Questions and answers on a minibinder for an IS110 family transposase

The target is an IS110 family transposase from Gluconobacter.
Target sequence: MSAQTVIGIDVSRDWLDGFCLPEKQRFRFQNSPDGHARLLETLQSMPDDLKVGFEATGGQEWELWRVLIRKGINAVQFPPAQIKAFAFSMGKRAKTDQIDAELIARFMVVRPEA
Starting binder sequence: SMEAFKKALEYLAENIGKYFWKDDLSKEFVLKLMKQRLRVYGFSKLVEENEELIKKYVDKAFEIGEKYKAAAAAQ

A model of the two together, with the target as the first chain:
Amino acid sequence: MSAQTVIGIDVSRDWLDGFCLPEKQRFRFQNSPDGHARLLETLQSMPDDLKVGFEATGGQEWELWRVLIRKGINAVQFPPAQIKAFAFSMGKRAKTDQIDAELIARFMVVRPEA
Amino acid sequence: SMEAFKKALEYLAENIGKYFWKDDLSKEFVLKLMKQRLRVYGFSKLVEENEELIKKYVDKAFEIGEKYKAAAAAQ
Repeated sequence: MSAQTVIGIDVSRDWLDGFCLPEKQRFRFQNSPDGHARLLETLQSMPDDLKVGFEATGGQEWELWRVLIRKGINAVQFPPAQIKAFAFSMGKRAKTDQIDAELIARFMVVRPEA
Repeated sequence: SMEAFKKALEYLAENIGKYFWKDDLSKEFVLKLMKQRLRVYGFSKLVEENEELIKKYVDKAFEIGEKYKAAAAAQ
């Protein structure tokens, strides 16, 4: 009935690409202080129990994580290997395809305890 | 393994010190933050068994943060 709102964010040097479930909404903001502020404005319009997730990689995500934690947003990071294993289990032939925001969000839905 | 756990602790202390020193966080909050991150990395059992070790790395994170704070003040 009331599924938890989850947002997968694909963090890159220049961009934060988001995909929201169950709404199937997409957004993109800069990976910068201004883009982080815009992201937070978008998240304020969402249910209080929302969960945000992204890869634990390379350090490009540390400022995003800091910003989310400071604002009390439920943010979790996942090892890339877990997300890639999930993609493989869904029958994706190209195992080296980049993890994207939708893949992260769908991984979050099937992993209920994160 | 304990070796992997300690490497994760070193990584977390360095990055928390680097990115969070301006935020005036308490040691209790940083301890909770480190525990959360270590559980996500798959170390839940070691987190429960090694709280004193984690607290030492919380102290290290604050020492590292003071270095970044001092470097910024010198500019």
Every structure and every outcome described here comes from computation, and none has been measured in a laboratory.

1. What happens with phenylalanine in place of Leu25, in the loop between the binder's first two helices? The leucine has no steady contact with the target.
Result: The mutant is far superior by the score and becomes the parent sequence. Phe25 now packs against the target's Ile69 and Arg70, and the binder's nearby Lys22 forms a salt bridge with the target's Glu63. A likely reason is that the larger aromatic side chain covers target surface that leucine leaves untouched.

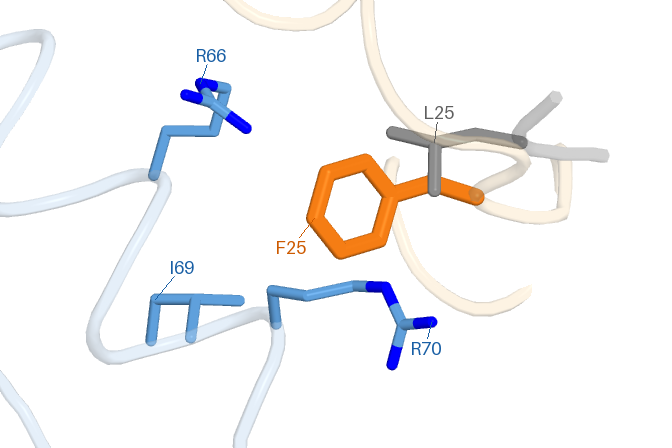
Phenylalanine in place of the binder's Leu25 (old side chain gray, new one orange), near the target's Arg66, Ile69 and Arg70 (blue). Here and below, any dashes link polar atoms that lie close in one sampled model; a bond that most other predictions lack is treated as absent in the text.

2. Does the binder need the hydroxyl group of Tyr11? This helix 1 residue packs against the target's Trp62 and hydrogen-bonds to it; the replacement is phenylalanine in place of Tyr11.
Result: This mutant scores below the parent sequence, which stays in use. Phe11 keeps a ring but loses the hydrogen bond, and it now rests against the target's Gly58 instead of Trp62. The lost polar group probably matters, since phenylalanine cannot replace that bond.

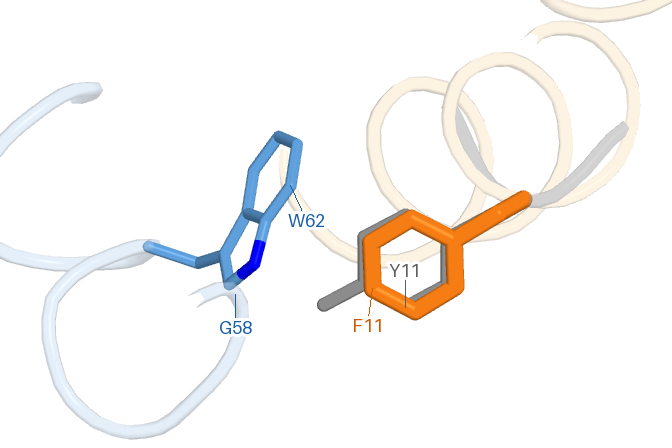
Phenylalanine in place of the binder's Tyr11, with the old binder laid onto the new pose and the target's Gly58 and Trp62 drawn.

3. How much side chain is needed at Asn15, in the middle of helix 1? The asparagine packs against the target's Trp62, and the mutant has alanine in place of Asn15.
Result: Binding is predicted to diminish, so the parent sequence is kept. Ala15 still touches Trp62. Elsewhere, the binder's Lys22 loses its salt bridge with the target's Glu63, while Arg37 gains one with the target's Glu61. With contacts both gained and lost, the cause remains unclear.

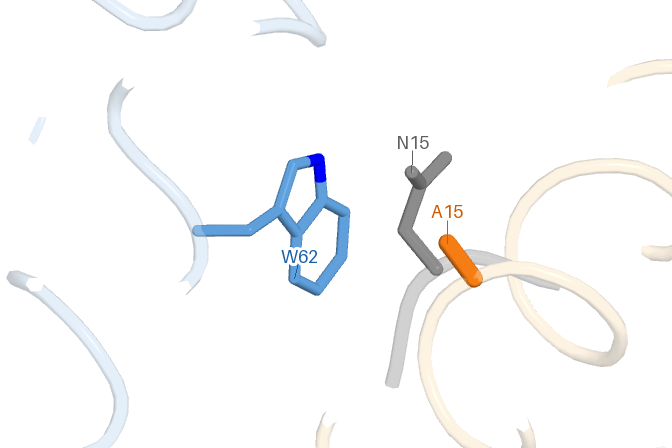
Alanine in place of the binder's Asn15, beside the target's Trp62.

4. What does the hydroxyl of Tyr19 contribute? This residue, further along helix 1, packs against the target's Trp62 and Glu63, and its backbone hydrogen-bonds to the target's Arg66. The replacement is phenylalanine in place of Tyr19.
Result: Predicted affinity decreases, and the parent sequence stands. Phe19 still packs against Trp62 and Glu63, but its backbone bond to Arg66 is gone, as are the contacts of the binder's Lys22 with Glu63 and Arg66. Losing tyrosine's polar group may be what disturbs this corner.

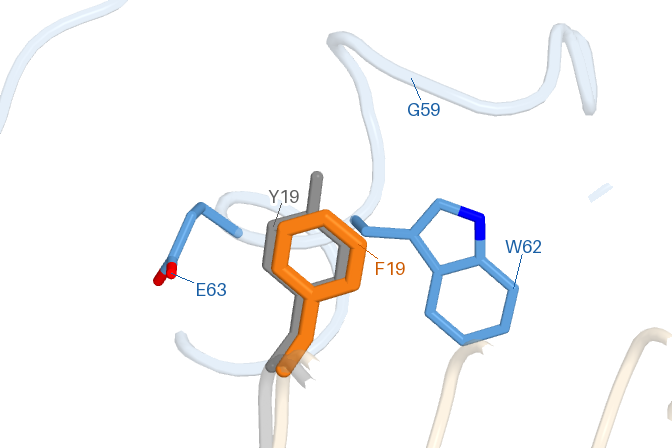
Phenylalanine in place of the binder's Tyr19, with the target's Gly59, Trp62 and Glu63 drawn.

5. Can smaller aliphatic residues stand in for two helix 1 aromatics? This mutant carries isoleucine in place of Tyr11 and valine in place of Phe20. Tyr11 packs against and hydrogen-bonds to the target's Trp62; Phe20 packs against Trp62, Trp65 and Arg66.
Result: The pair is far inferior by the score, and the parent sequence remains. The model finds no binding arrangement it can trust, so there are no new contacts to interpret. Losing two aromatic rings at once probably weakens the hold on the target's tryptophans, but the two effects cannot be separated.

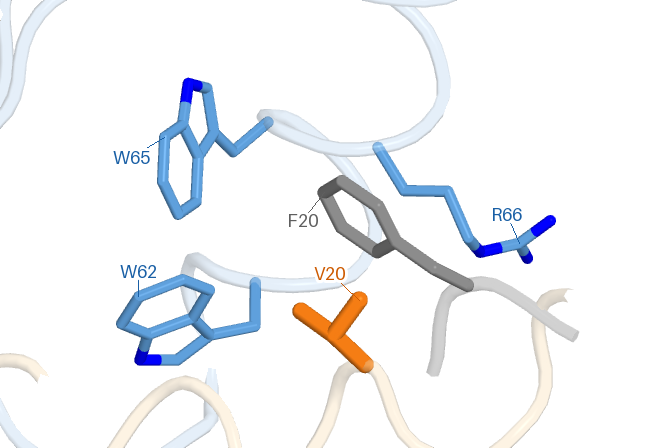
Valine in place of the binder's Phe20, near the target's Trp62, Trp65 and Arg66.

6. Is there room for an aromatic residue at Gln36 of helix 2? In the parent sequence this glutamine only grazes the target's Trp65, Asn74, Ala75 and Val76. The replacement is tyrosine in place of Gln36.
Result: Predicted affinity increases, and this mutant becomes the parent sequence. Tyr36 packs against the target's Trp65 and Gln77, and its side chain hydrogen-bonds to the backbone of Gln77. The gain plausibly comes from a side chain that offers both a broad ring and a polar group. The binder's Arg37 also gains a salt bridge with the target's Glu61, although Lys22 loses its own with Glu63.

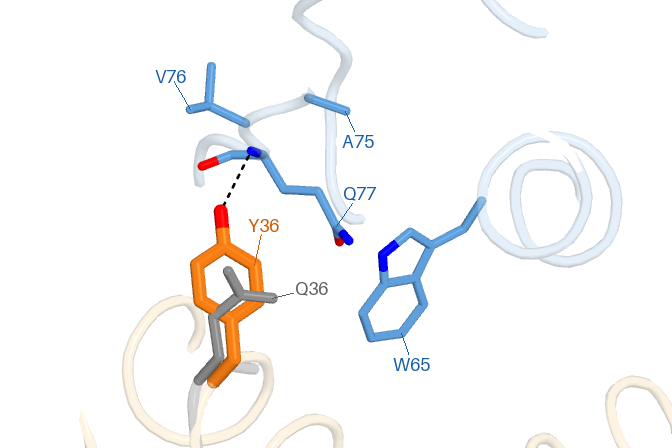
Tyrosine in place of the binder's Gln36, with the old binder laid onto the new pose and the target's Trp65, Ala75, Val76 and Gln77 drawn.

7. What if Asn15 loses its side chain altogether while a distant residue also changes? The mutant has glycine in place of Asn15, which packs against the target's Trp62, and arginine in place of Tyr68, a helix 4 residue with no steady target contact.
Result: It scores level with the parent sequence, which is retained. Gly15 makes only slight contact with Trp62, and Arg68 makes no steady contact. The asparagine's contact may therefore count for little, though one replacement could be masking the effect of the other.

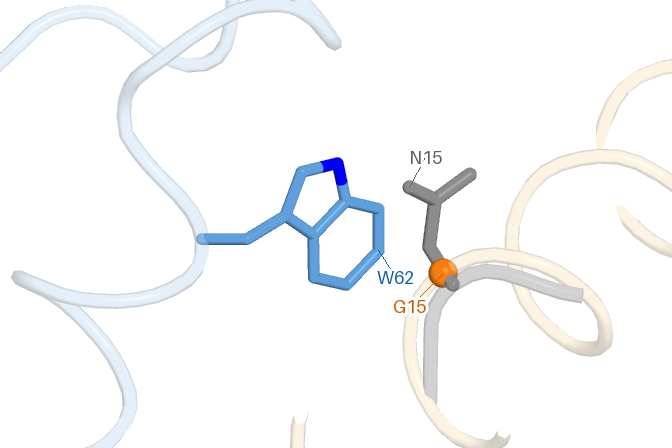
Glycine in place of the binder's Asn15, beside the target's Trp62.

8. Does Trp21 matter if it does not face the target? This loop residue makes no steady contact there, and the replacement is valine in place of Trp21.
Result: The mutant scores below the parent sequence, which is kept. Val21 does not reach the target either, and the binder's Lys22 even gains a salt bridge with the target's Glu63. The interface contacts do not explain the decline.

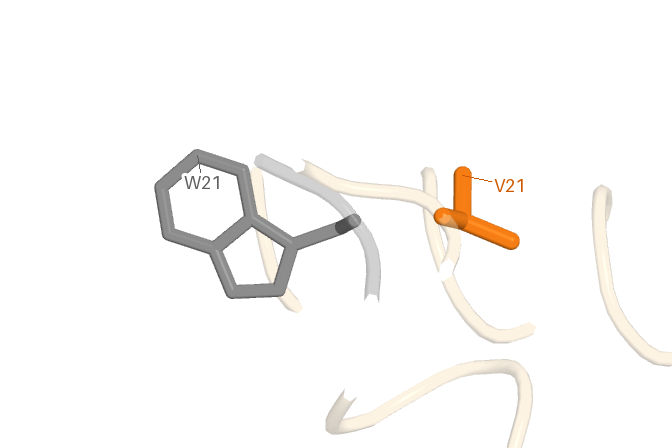
Valine in place of the binder's Trp21, with no target residue close enough to be drawn.

9. Would a hydroxyl help at Phe20, near the end of helix 1? The phenylalanine packs against the target's Trp62, Trp65, Arg66 and Ile69. The mutant has tyrosine in place of Phe20.
Result: Binding is predicted to diminish, and the parent sequence is unchanged. Tyr20 hydrogen-bonds through its side chain to the backbone of Trp62, but no longer packs against Trp65 or Ile69. The added polar group probably suits this greasy contact less well than a plain ring.

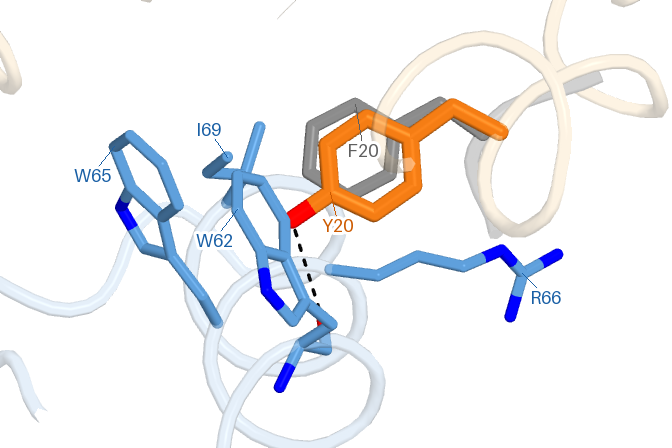
Tyrosine in place of the binder's Phe20, with the target's Trp62, Trp65, Arg66 and Ile69 drawn.

10. What follows from enlarging one contact residue and charging another? The mutant has phenylalanine in place of Ile16, which packs against the target's Trp62 from helix 1, and lysine in place of Phe29, which packs against the target's Ile69 from helix 2.
Result: The double mutant is superior by the score and becomes the parent sequence. Phe16 reaches both Trp62 and Trp65, while Lys29 only grazes Ile69. The wider aromatic contact at position 16 is a plausible source of the gain, but the two replacements are not tested apart.

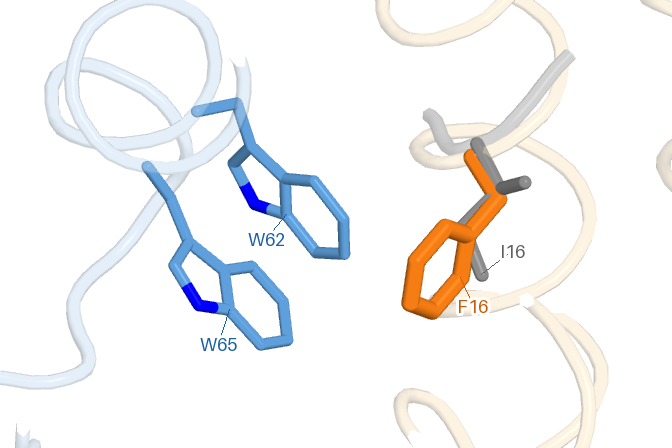
Phenylalanine in place of the binder's Ile16, near the target's Trp62 and Trp65.

11. Does a longer aliphatic side chain fit better at Val40? This helix 2 residue packs against the target's Gln77, Phe78 and Pro79, and the replacement is leucine in place of Val40.
Result: There is no real change by the score, so the parent sequence stays. Leu40 keeps Gln77 but gives up Phe78 and Pro79, and the binder's Arg37 loses some packing too. The extra bulk appears to bring no benefit, even though the residue remains greasy.

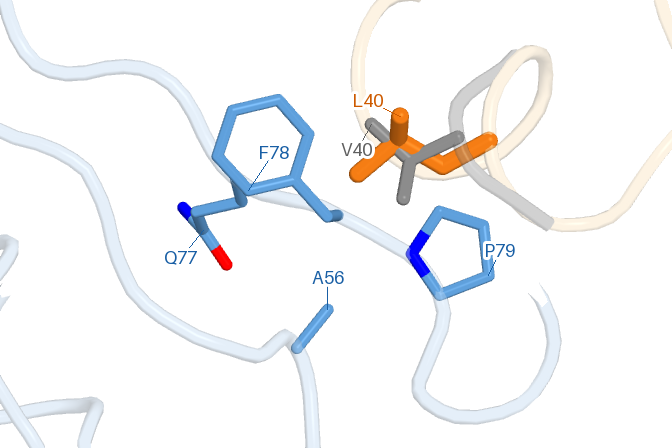
Leucine in place of the binder's Val40, with the target's Ala56, Gln77, Phe78 and Pro79 drawn.

12. Can Asn15 be swapped for something larger? Once more it packs against the target's Trp62, and this mutant has histidine in place of Asn15.
Result: Predicted affinity stays about the same, and the parent sequence is kept. His15 packs against Trp62 as asparagine did. Similar contact may explain the similar score, which fits a position that accepts several sizes.

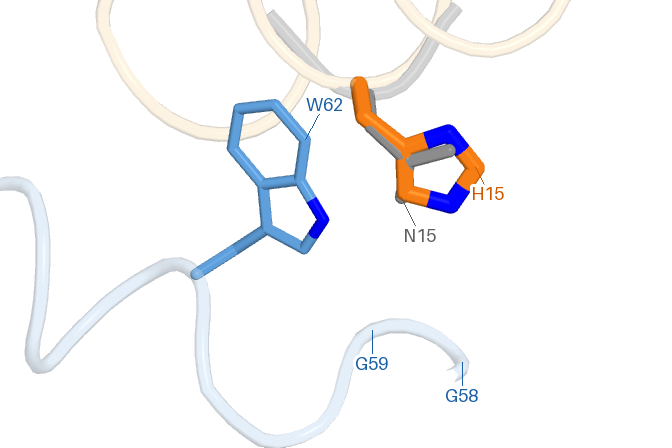
Histidine in place of the binder's Asn15, with the target's Gly58, Gly59 and Trp62 drawn.

13. What if a charge is neutralized and a greasy residue made polar together? The mutant has glutamine in place of Asp23, a loop residue forming salt bridges with the target's Arg66 and Arg70, and threonine in place of Val40, which packs against the target's Gln77, Phe78 and Pro79.
Result: The mutant scores far below the parent sequence, which remains. Gln23 still packs against both arginines but has only a hydrogen bond to Arg70, and Thr40 loses Gln77. Loss of the negative charge beside two positive residues is a likely contributor, though the share of each replacement is unknown.

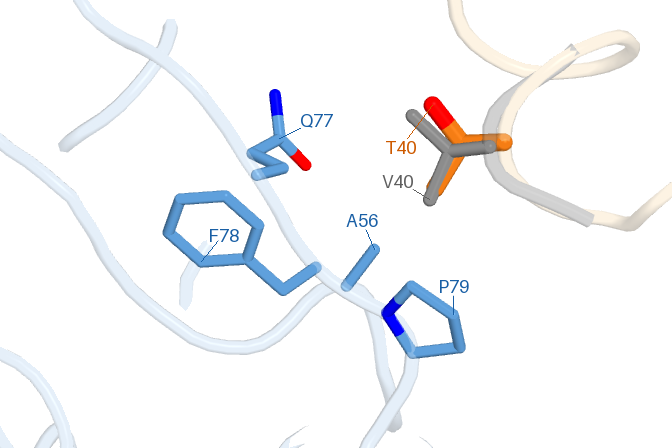
Threonine in place of the binder's Val40, with the target's Ala56, Gln77, Phe78 and Pro79 drawn.

14. How does the binder fare without the charge of Arg37? This helix 2 residue forms a salt bridge with the target's Glu61, hydrogen-bonds to Gln77 and to the backbone of Thr57, and packs against Ala56, Trp62, Trp65 and Gln77. The mutant has leucine in place of Arg37 and proline in place of Tyr41, which only grazes the target's Ala56 and Thr57.
Result: Binding is predicted to diminish greatly, and the parent sequence holds. No trustworthy arrangement emerges. Leucine cannot form the salt bridge, but proline may also disrupt the helix, so the blame cannot be divided.

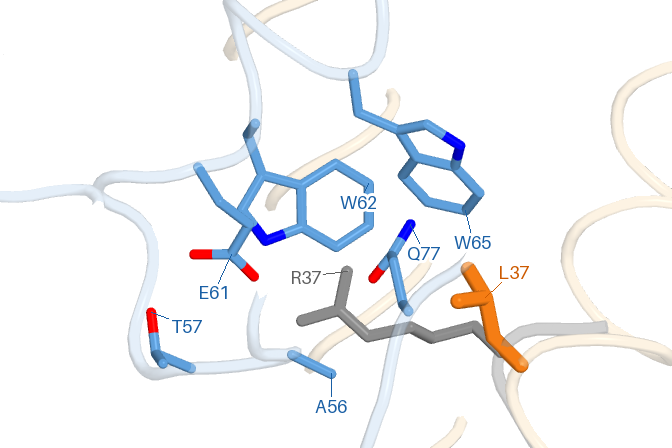
Leucine in place of the binder's Arg37, laid onto the earlier design's pose, with the target's Ala56, Thr57, Glu61, Trp62, Trp65 and Gln77 drawn.

15. Can a polar residue without a ring serve at Tyr19? The tyrosine packs against the target's Trp62 and Glu63, with a backbone hydrogen bond to Arg66. The replacement is glutamine in place of Tyr19.
Result: This mutant is far inferior by the score, leaving the parent sequence in place. Gln19 keeps only its packing against Trp62. Polarity alone seems not to compensate for the missing aromatic ring.

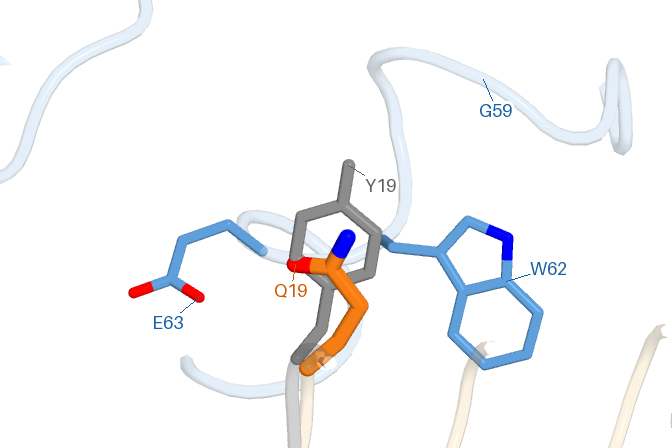
Glutamine in place of the binder's Tyr19, with the target's Gly59, Trp62 and Glu63 drawn.

16. Can greasy contact replace charge at Asp23? The aspartate packs against the target's Arg66 and Arg70 and forms salt bridges with both; the mutant has isoleucine in place of Asp23.
Result: Predicted affinity decreases, and the parent sequence is retained. Ile23 still packs against both arginines, but the salt bridges vanish, as does the one between the binder's Lys22 and the target's Glu63. An uncharged side chain is probably a poor partner for two arginines.

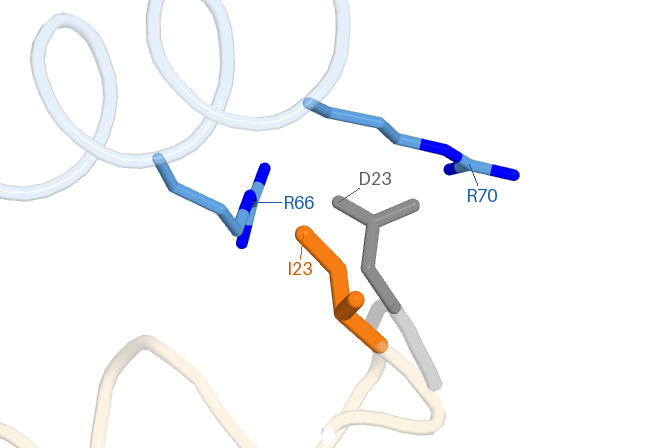
Isoleucine in place of the binder's Asp23, near the target's Arg66 and Arg70.

17. Is a greasy, non-aromatic residue acceptable at Tyr19? The contacts at stake are again those with the target's Trp62, Glu63 and Arg66, and the replacement is leucine in place of Tyr19.
Result: The mutant scores below the parent sequence, which stays. Leu19 packs only against Trp62, and the backbone bond to Arg66 is lost. Leucine has neither the ring nor the hydroxyl of tyrosine, which probably accounts for the decline.

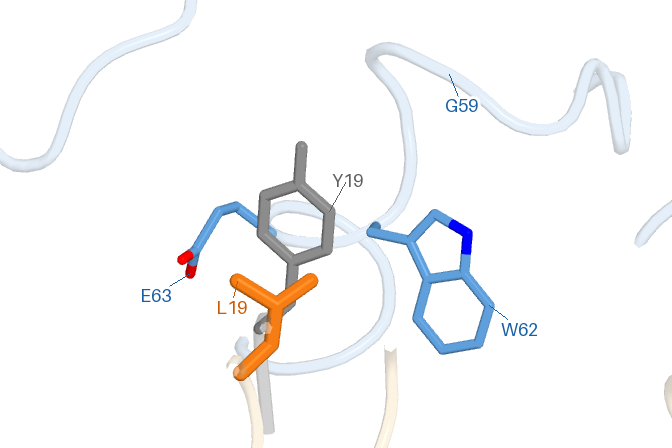
Leucine in place of the binder's Tyr19, with the target's Gly59, Trp62 and Glu63 drawn.

18. What does proline do at Arg37? The mutant has proline in place of Arg37, with its salt bridge to the target's Glu61 and its neighboring contacts, and arginine in place of Lys29, which only grazes the target's Ile69.
Result: Binding is predicted to fall sharply, and the parent sequence is kept. Again the model gives no dependable arrangement. Proline removes the positive charge and fits poorly inside a helix, either of which could be responsible; the change at position 29 is not isolated.

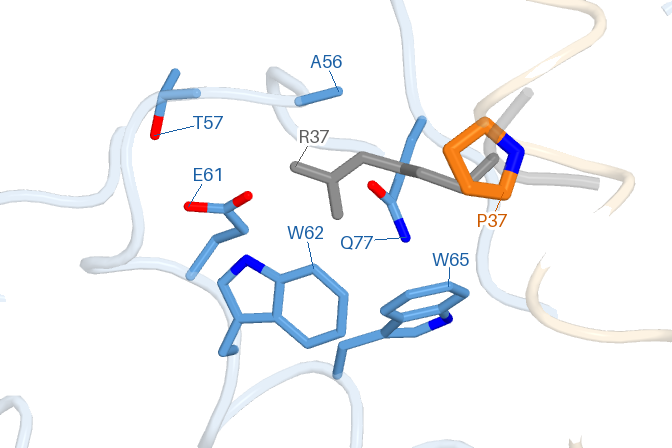
Proline in place of the binder's Arg37, laid onto the earlier design's pose, with the target's Ala56, Thr57, Glu61, Trp62, Trp65 and Gln77 drawn.

19. What if the charge at Arg37 is reversed, with nothing else altered? The mutant has glutamate in place of Arg37, the partner of the target's Glu61.
Result: It scores far below the parent sequence, which remains the best. The binder is modelled in a different pose, where Glu37 packs against the target's Phe86, Val110 and Arg111 and forms a salt bridge with Arg111. Repulsion between two negative charges probably disfavors the original placement.

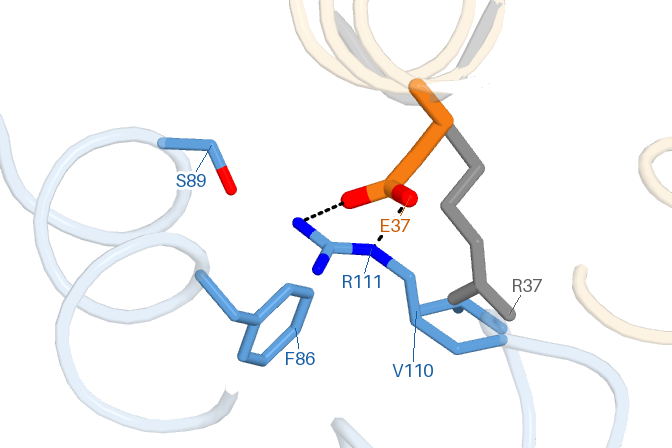
Glutamate in place of the binder's Arg37, with the old binder laid onto the new pose and the target's Phe86, Ser89, Val110 and Arg111 drawn.

The overall best is therefore the parent sequence left after the tenth mutant. It carries phenylalanine at 16 and 25, lysine at 29 and tyrosine at 36, and is predicted to be far better than the start.
Final binder sequence: SMEAFKKALEYLAENFGKYFWKDDFSKEKVLKLMKYRLRVYGFSKLVEENEELIKKYVDKAFEIGEKYKAAAAAQ

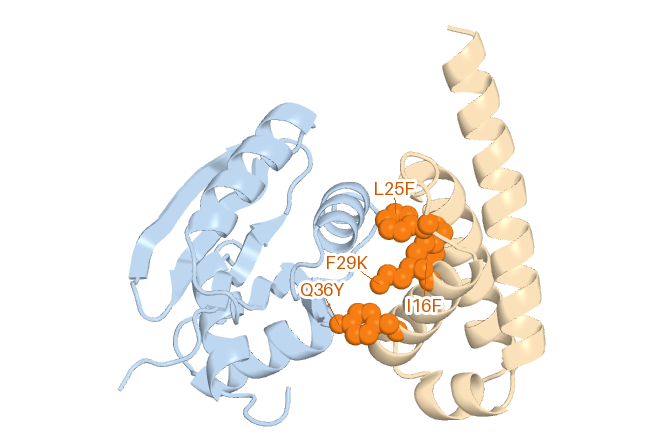
The whole final complex, with the target pale blue, the binder pale orange, and the side chains that differ from the start shown as orange spheres.

What does this target want from a binder? The predictions favor aromatic side chains around the target's Trp62, Trp65 and Ile69. At binder position 20, phenylalanine is preferred to tyrosine; at 11 and 19, tyrosine is preferred to every replacement tried, although isoleucine at 11 is tested only alongside another change. Phenylalanine at 25 and tyrosine at 36 each help on their own, while phenylalanine at 16 helps only in company with lysine at 29.

Charge needs equal care. The predictions favor a negative residue at 23, facing the target's Arg66 and Arg70, and a positive one at 37, facing Glu61. Reversing the charge at 37 is strongly disfavored, and proline or leucine there fails in combination with other changes. Position 40 accepts valine or leucine; threonine is doubtful, having been tried only with the loss of Asp23. Position 15 is forgiving toward histidine and perhaps glycine, yet alanine scores lower for no clear reason. Finally, Trp21 is best kept, even though its value does not show in the contacts.